# Interface mutations in a minibinder against an archaeal KTSC domain-containing protein

The target, a KTSC domain-containing protein from Archaea, is represented by this sequence: MSEIVTLKEKAEQTPEYISVTDIPPTVTAKLASDLTFKADKRGNEACFITLETPDKKRIVQKYTPSTYKYLYEAILNSGGIDYLKTNYVEWKKERLGRAINERLYPTPKKKAK

The starting design is a minibinder of 66 residues: SPEELAERIDRIAAERGFVPEVEPVDDGPRPGYRVNLYPATEEALDYTPEELAELRAEIRAELDAA

Modelled complex:
Amino acid sequence: MSEIVTLKEKAEQTPEYISVTDIPPTVTAKLASDLTFKADKRGNEACFITLETPDKKRIVQKYTPSTYKYLYEAILNSGGIDYLKTNYVEWKKERLGRAINERLYPTPKKKAK
Amino acid sequence: SPEELAERIDRIAAERGFVPEVEPVDDGPRPGYRVNLYPATEEALDYTPEELAELRAEIRAELDAA
């Protein structure tokens, strides 16, 4: 009797967690840095950027040479570097190639003709 | 308190170079939370899946203890 009451009480006090995830599919952010080309921790060429959310959180992203063209085209289609530095846009997680290539890319600016 | 819990989660994630975002999930009979982790440093970008799973488990333990 007391064991089942204890279990019920602990169950009612414990919030249920759906998941602890890495990065959601989208985030609203602006580009808060220049594109920085330098060696990563392992000595490989990479491009680093910092994003800033409206609530001032800073997010770092790293791109490797195999993803440079996709980043370049995504930036152009979203309005360009200066636009991204001054405007909050949606950045979407893209899986390019293997699962470890989960990176955020700015979404297209449909009205940017 | 909710504020103290949020500060502890922020600190746990920040020590490993992450910014957490806690989203309540209450779209049915099972209220809960989703904790999103954003890399805030270059070092965080190099976390292995196993290291990240350990960080998620640590954060979950804090949420469960509250």

The site centres on a target strand, whose Ser19 and Thr21 form backbone hydrogen bonds with the binder's second strand. The binder's second helix covers target Phe48 and Val60 and forms salt bridges with target Lys38 and Lys62, while its third helix reaches target Val20 and Asp22.

All structures and effects on binding are computed rather than measured. Each mutant is made from and compared with the reference, the best design so far. Residues belong to the binder unless marked as the target's.

## 1. Arg30Ala and Leu37Gly

Arg30Ala with Leu37Gly is expected to weaken binding. In the reference, loop residue Arg30 forms a salt bridge with target Glu16, and the Leu37 backbone pairs with target Thr21. The mutant cannot be placed reliably, but alanine removes the charge and glycine may loosen the strand.

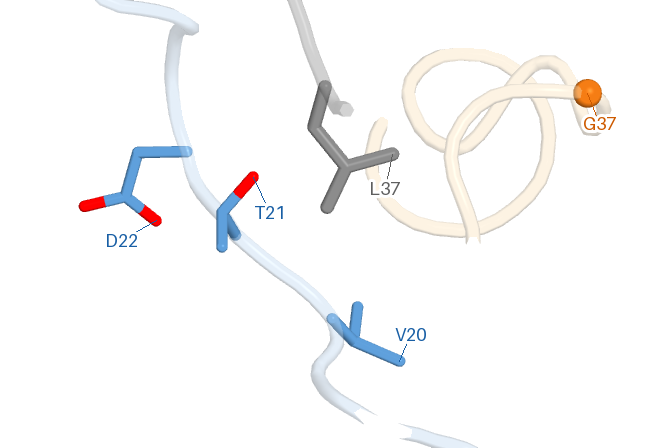
Leu37Gly, laid onto the reference pose near target Val20, Thr21 and Asp22, with the old side chain gray, the new residue orange and the target's residues blue. Here and below, any dashes link polar atoms that lie close in one sampled model; the text follows the consensus of the predictions, so the two can differ.

## 2. Glu21Asn and Arg34Leu

Predicted binding under Glu21Asn and Arg34Leu is improved, and both are carried forward. On the second strand, Arg34 only grazes target Ser19 and Thr21, whereas leucine rests against target Val20 and Ile23, plausibly a better hydrophobic match. Position 21 loses a marginal contact with target Lys57. The binder shifts, giving up salt bridges to target Glu16 and Lys62.

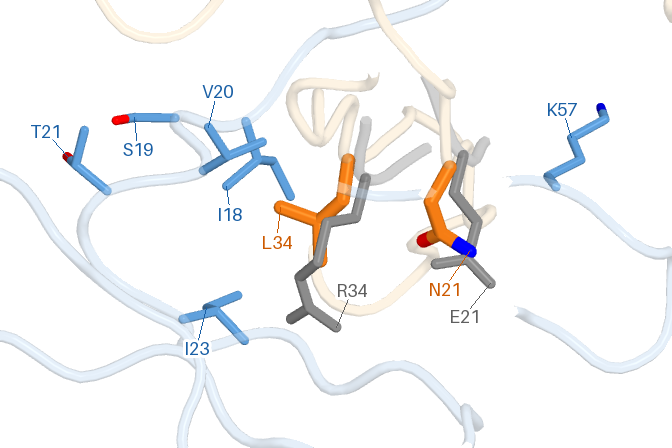
Arg34Leu and Glu21Asn, with target Ser19, Val20, Thr21, Ile23 and Lys57.

## 3. Glu42Trp and Asp64Ile

Glu42Trp and Asp64Ile, applied together, are predicted to yield a looser binder, and its placement is uncertain. Glu42, on the second helix, pairs with target Lys38 and lies against target Phe48, while Asp64 has no persistent contact. Losing the salt bridge is therefore the likelier cause.

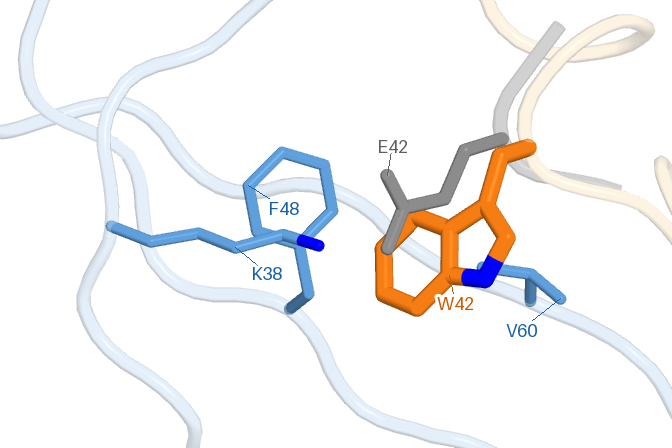
Glu42Trp, with target Lys38, Phe48 and Val60.

## 4. Val19Leu and Glu42Gln

For Val19Leu with Glu42Gln, the prediction is strongly unfavorable, and no dependable complex emerges. Val19, on the first strand, touches target Lys57 and Ile59, where leucine may be too large. Glutamine keeps the shape of Glu42 but lacks the charge that complements target Lys38.

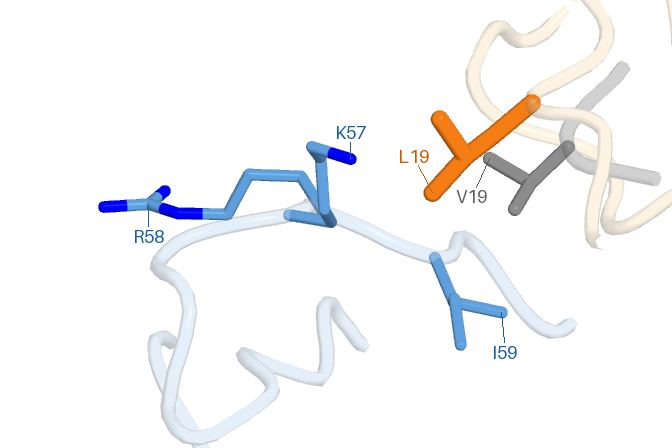
Val19Leu, with target Lys57, Arg58 and Ile59.

## 5. Thr41Ser and Arg60Glu

The binder with Thr41Ser and Arg60Glu is predicted to bind far less avidly than the reference, in no well-defined position. Thr41 merely brushes target Val60, as Arg60 does target Val20, so the contacts do not explain the loss.

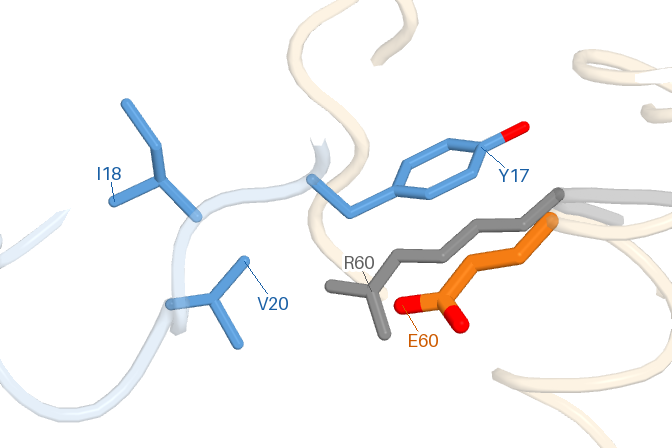
Arg60Glu, laid onto the reference pose near target Tyr17, Ile18 and Val20.

## 6. Asn36Tyr and Leu45Ala

Asn36Tyr with Leu45Ala is expected to improve binding, and this mutant becomes the reference. Asn36 touches target Pro25, whereas the tyrosine lies along the target from Thr21 to Pro24. Ala45 keeps contact with target Val60 and Gln61 but no longer reaches target Phe48 or Lys62.

The binder moves and gains backbone hydrogen bonds from Tyr33 and Val35 to the target strand. The broad ring and extended pairing may outweigh the lost packing, although neither mutation is tested alone.

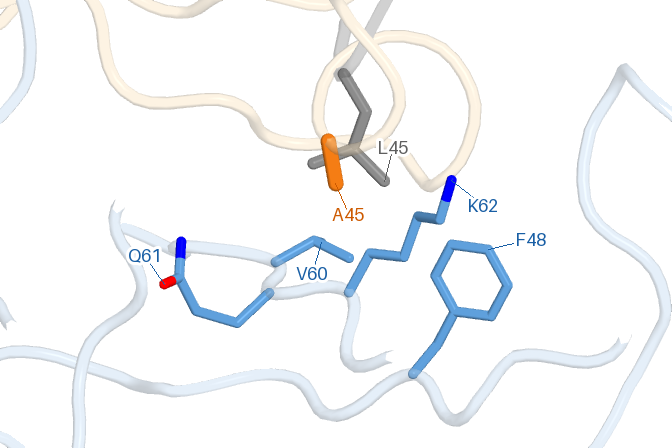
Leu45Ala, with target Phe48, Val60, Gln61 and Lys62.

## 7. Val19Asn and Arg60Gln

Modelled binding under Val19Asn and Arg60Gln is impaired. Arg60, on the third helix, now donates a hydrogen bond to the backbone of target Ile18. The shorter glutamine touches that residue without the bond, which may explain the decline. Position 19 goes from no stable contact to a glancing one with target Arg58.

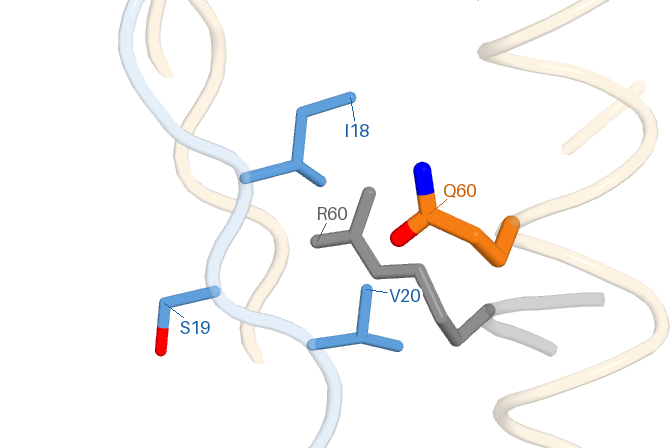
Arg60Gln, with target Ile18, Ser19 and Val20.

## 8. Tyr33Ile and Ala53Arg

Tyr33Ile and Ala53Arg are predicted to yield a much tighter binder, and both are kept. Ile33 retains the backbone bonds to target Tyr17 and Ser19 and the contact with target Ile18, and it also reaches target Pro15. A β-branched, hydrophobic residue plausibly suits this strand position. Position 53 makes no lasting contact before or after, though an indirect effect is possible.

As the binder resettles, Leu5, Val19 and Asn21 meet target Pro15, Lys57 and Pro25, respectively, and Leu37 loses its backbone bond to target Thr21.

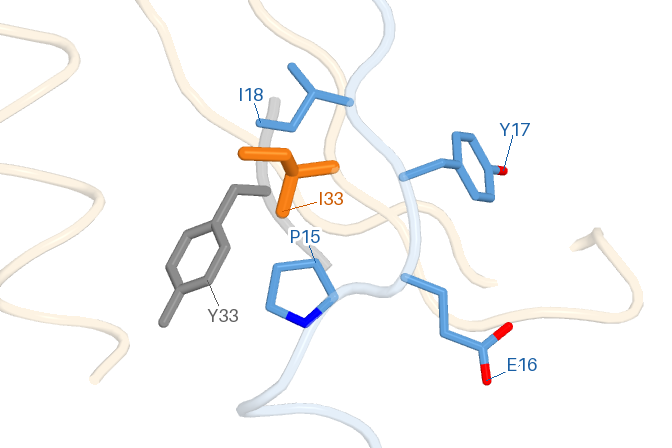
Tyr33Ile, with target Pro15, Glu16, Tyr17 and Ile18.

## 9. Arg30Leu and Pro31Arg

The computed effect of Arg30Leu with Pro31Arg is strongly unfavorable. Arg30 spans target Glu16 and Tyr17, but leucine reaches only the former. Arg31 keeps the backbone bond to target Glu16 without proline's packing, and it may leave the loop more flexible.

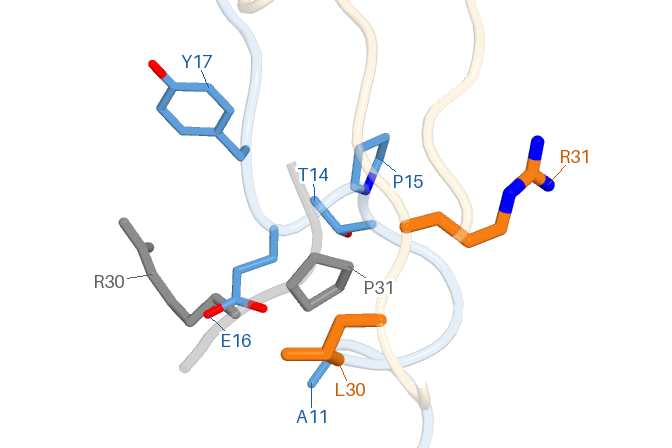
Pro31Arg and Arg30Leu, with target Pro15, Glu16 and Tyr17.

## 10. Leu5Phe and Tyr38Met

With Leu5Phe and Tyr38Met, the binder is expected to bind far less avidly. Phe5 preserves the first helix's contact with target Pro15. Tyr38 hydrogen-bonds to the backbone of target Pro25 and sits against target Ile59 and Leu104. Methionine touches target Pro24 and Ile59 without that bond, making position 38 the likelier source of the loss.

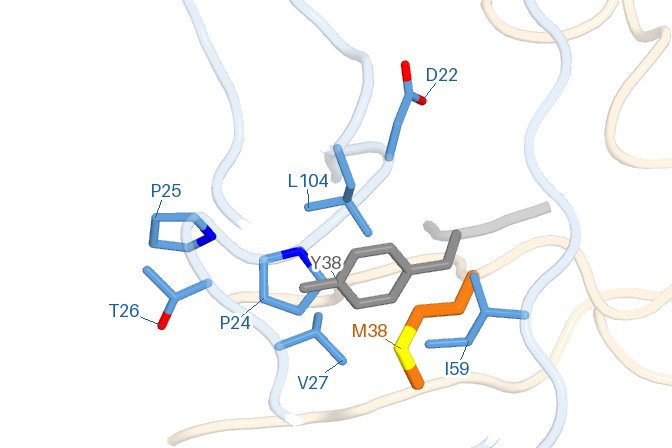
Tyr38Met, with target Pro24, Pro25, Ile59 and Leu104.

## 11. Arg30Pro and Glu42Ser

Arg30Pro with Glu42Ser is expected to weaken binding greatly. Pro30 touches target Glu16 but loses target Tyr17. Ser42 still meets target Phe48, but the salt bridge to target Lys38 becomes a simple hydrogen bond. Either change could contribute.

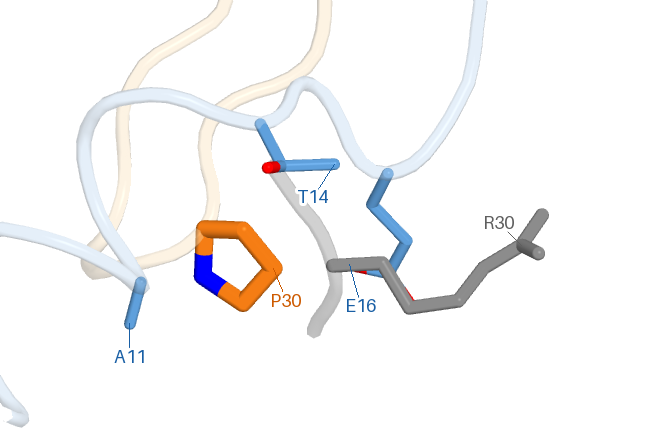
Arg30Pro near target Ala11, Thr14 and Glu16, with the reference laid onto the mutant's pose.

## 12. Arg30Met and Thr41Trp

Predicted binding under Arg30Met and Thr41Trp is severely impaired, and the mutant's contacts are unresolved. Methionine removes the positive charge beside target Glu16, and tryptophan may crowd a loop where threonine only skims target Val60.

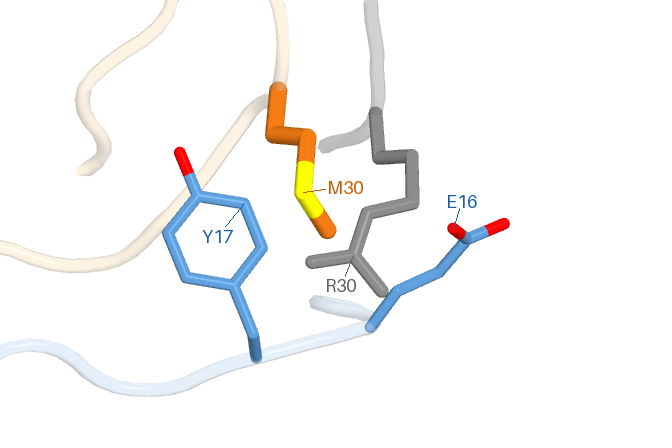
Arg30Met, laid onto the reference pose near target Glu16 and Tyr17.

## 13. Val25Lys and Asp46Leu

Val25Lys and Asp46Leu are predicted to yield a much looser binder with no reliable placement. Val25 hardly reaches target Tyr17. Asp46, despite lying near the like charge of target Asp40, forms a salt bridge with target Lys62 and a hydrogen bond to the backbone of target Lys41. A leucine side chain can supply neither, which probably matters more than any relief of repulsion.

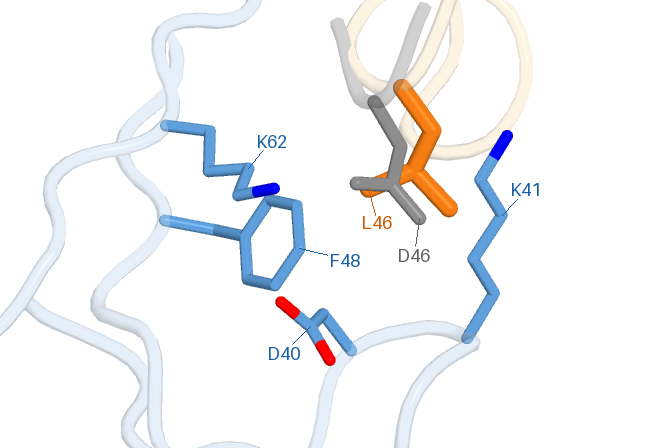
Asp46Leu, with target Asp40, Lys41, Phe48 and Lys62.

## 14. Leu34Thr and Tyr38Phe

For Leu34Thr with Tyr38Phe, the prediction is strongly unfavorable. Leu34 now lies against target Ser19 and Thr21, which threonine scarcely contacts. In the shifted complex, Phe38 meets target Ile23, Pro24, Lys57 and Ile59 but makes no bond to target Pro25. Together with the Tyr38Met result, this suggests that the tyrosine hydroxyl matters.

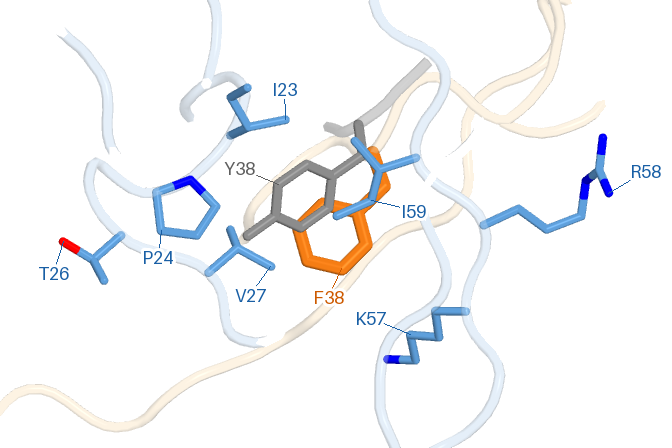
Tyr38Phe, with target Ile23, Pro24, Lys57 and Ile59.

## 15. Leu37Gln and Leu63Phe

The binder with Leu37Gln and Leu63Phe is predicted to bind far less avidly, and its position is uncertain. Leu37 and Leu63 cover target Val20 and Ile18, respectively. Polar glutamine and bulkier phenylalanine may each fit this aliphatic surface poorly.

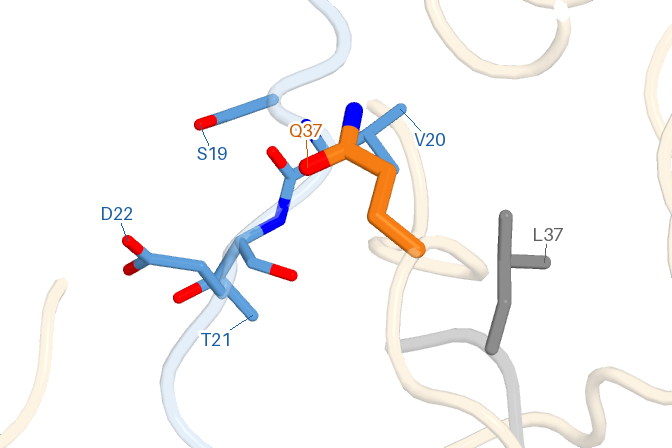
Leu37Gln, laid onto the reference pose near target Ser19, Val20, Thr21 and Asp22.

## 16. Glu42Trp and Arg56Lys

Glu42Trp with Arg56Lys is expected to weaken binding sharply. Trp42 rests against target Thr36, Lys38 and Phe48 but cannot form a salt bridge. Lys56 stays alongside target Val20 to Asp22, yet loses arginine's hydrogen bond to the backbone of target Thr21 and its salt bridge with target Glu102. Packing apparently does not compensate for these polar interactions.

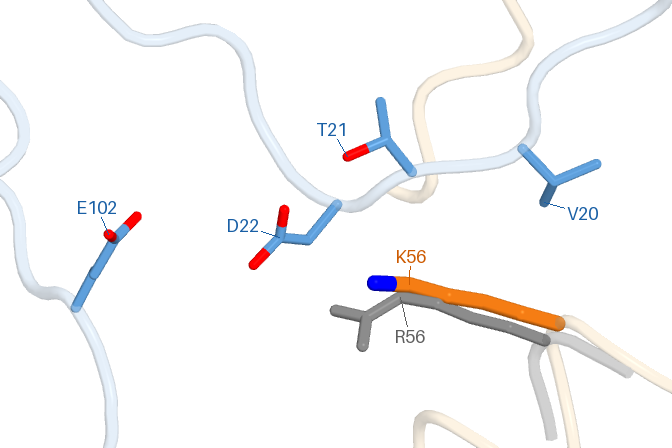
Arg56Lys, with target Val20, Thr21, Asp22 and Glu102.

## 17. Arg30Lys and Asp64Thr

Modelled binding under Arg30Lys and Asp64Thr is greatly impaired. Position 64 remains at the fringe of target Ile18. The binder shifts, and Lys30 touches target Glu16 but not target Tyr17, suggesting that positive charge alone does not replace arginine.

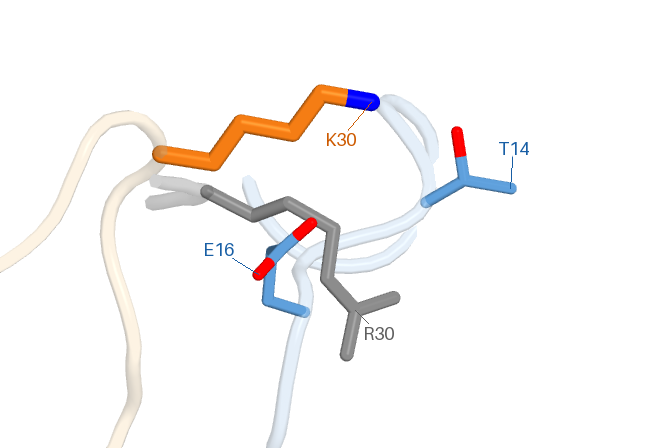
Arg30Lys near target Thr14 and Glu16, with the reference laid onto the mutant's pose.

## The resulting design and the target's preferences

The best design is mutant 8, which carries Glu21Asn, Tyr33Ile, Arg34Leu, Asn36Tyr, Leu45Ala and Ala53Arg. It is predicted to bind far better than the starting design, with a confidently modelled interface.

Its sequence is: SPEELAERIDRIAAERGFVPNVEPVDDGPRPGILVYLYPATEEAADYTPEELRELRAEIRAELDAA

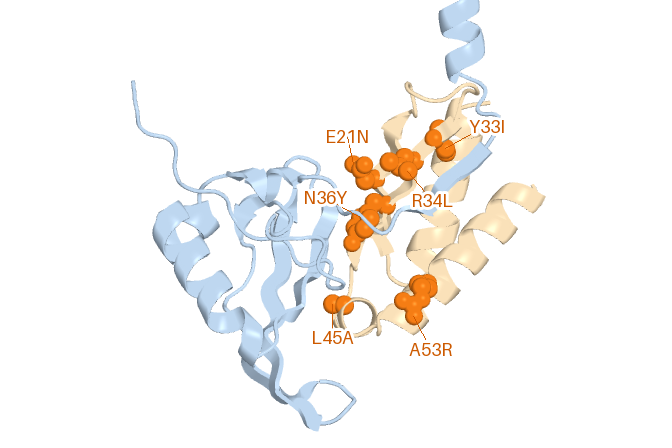
The final complex, with the target pale blue, the binder pale orange and side chains that differ from the start as orange spheres.

Because the mutations come in pairs, preferences at single positions are inferences. The predictions favor a binder strand paired with target Tyr17, Ser19 and Thr21 through the β-branched Ile33 and Val35, with leucine at 34 and 37. They favor tyrosine at 36, spreading over the target loop around Pro24, and at 38, bonding to the backbone of target Pro25. Alanine suffices at 45.

Around this core, they favor Arg30 against target Glu16 and Tyr17, acidic residues at 42 and 46 facing target Lys38 and Lys62, and arginines at 56 and 60 reaching the target backbone.

The changes to avoid are neutralizing those acids, placing glycine or glutamine at 37, and seemingly conservative swaps such as lysine at 30 or 56 and phenylalanine at 38. An added backbone bond is no guarantee either: several much poorer mutants regain the one between Leu37 and target Thr21 while Asn21 loses target Pro25. The predictions favor side chains that preserve the fit across the whole site.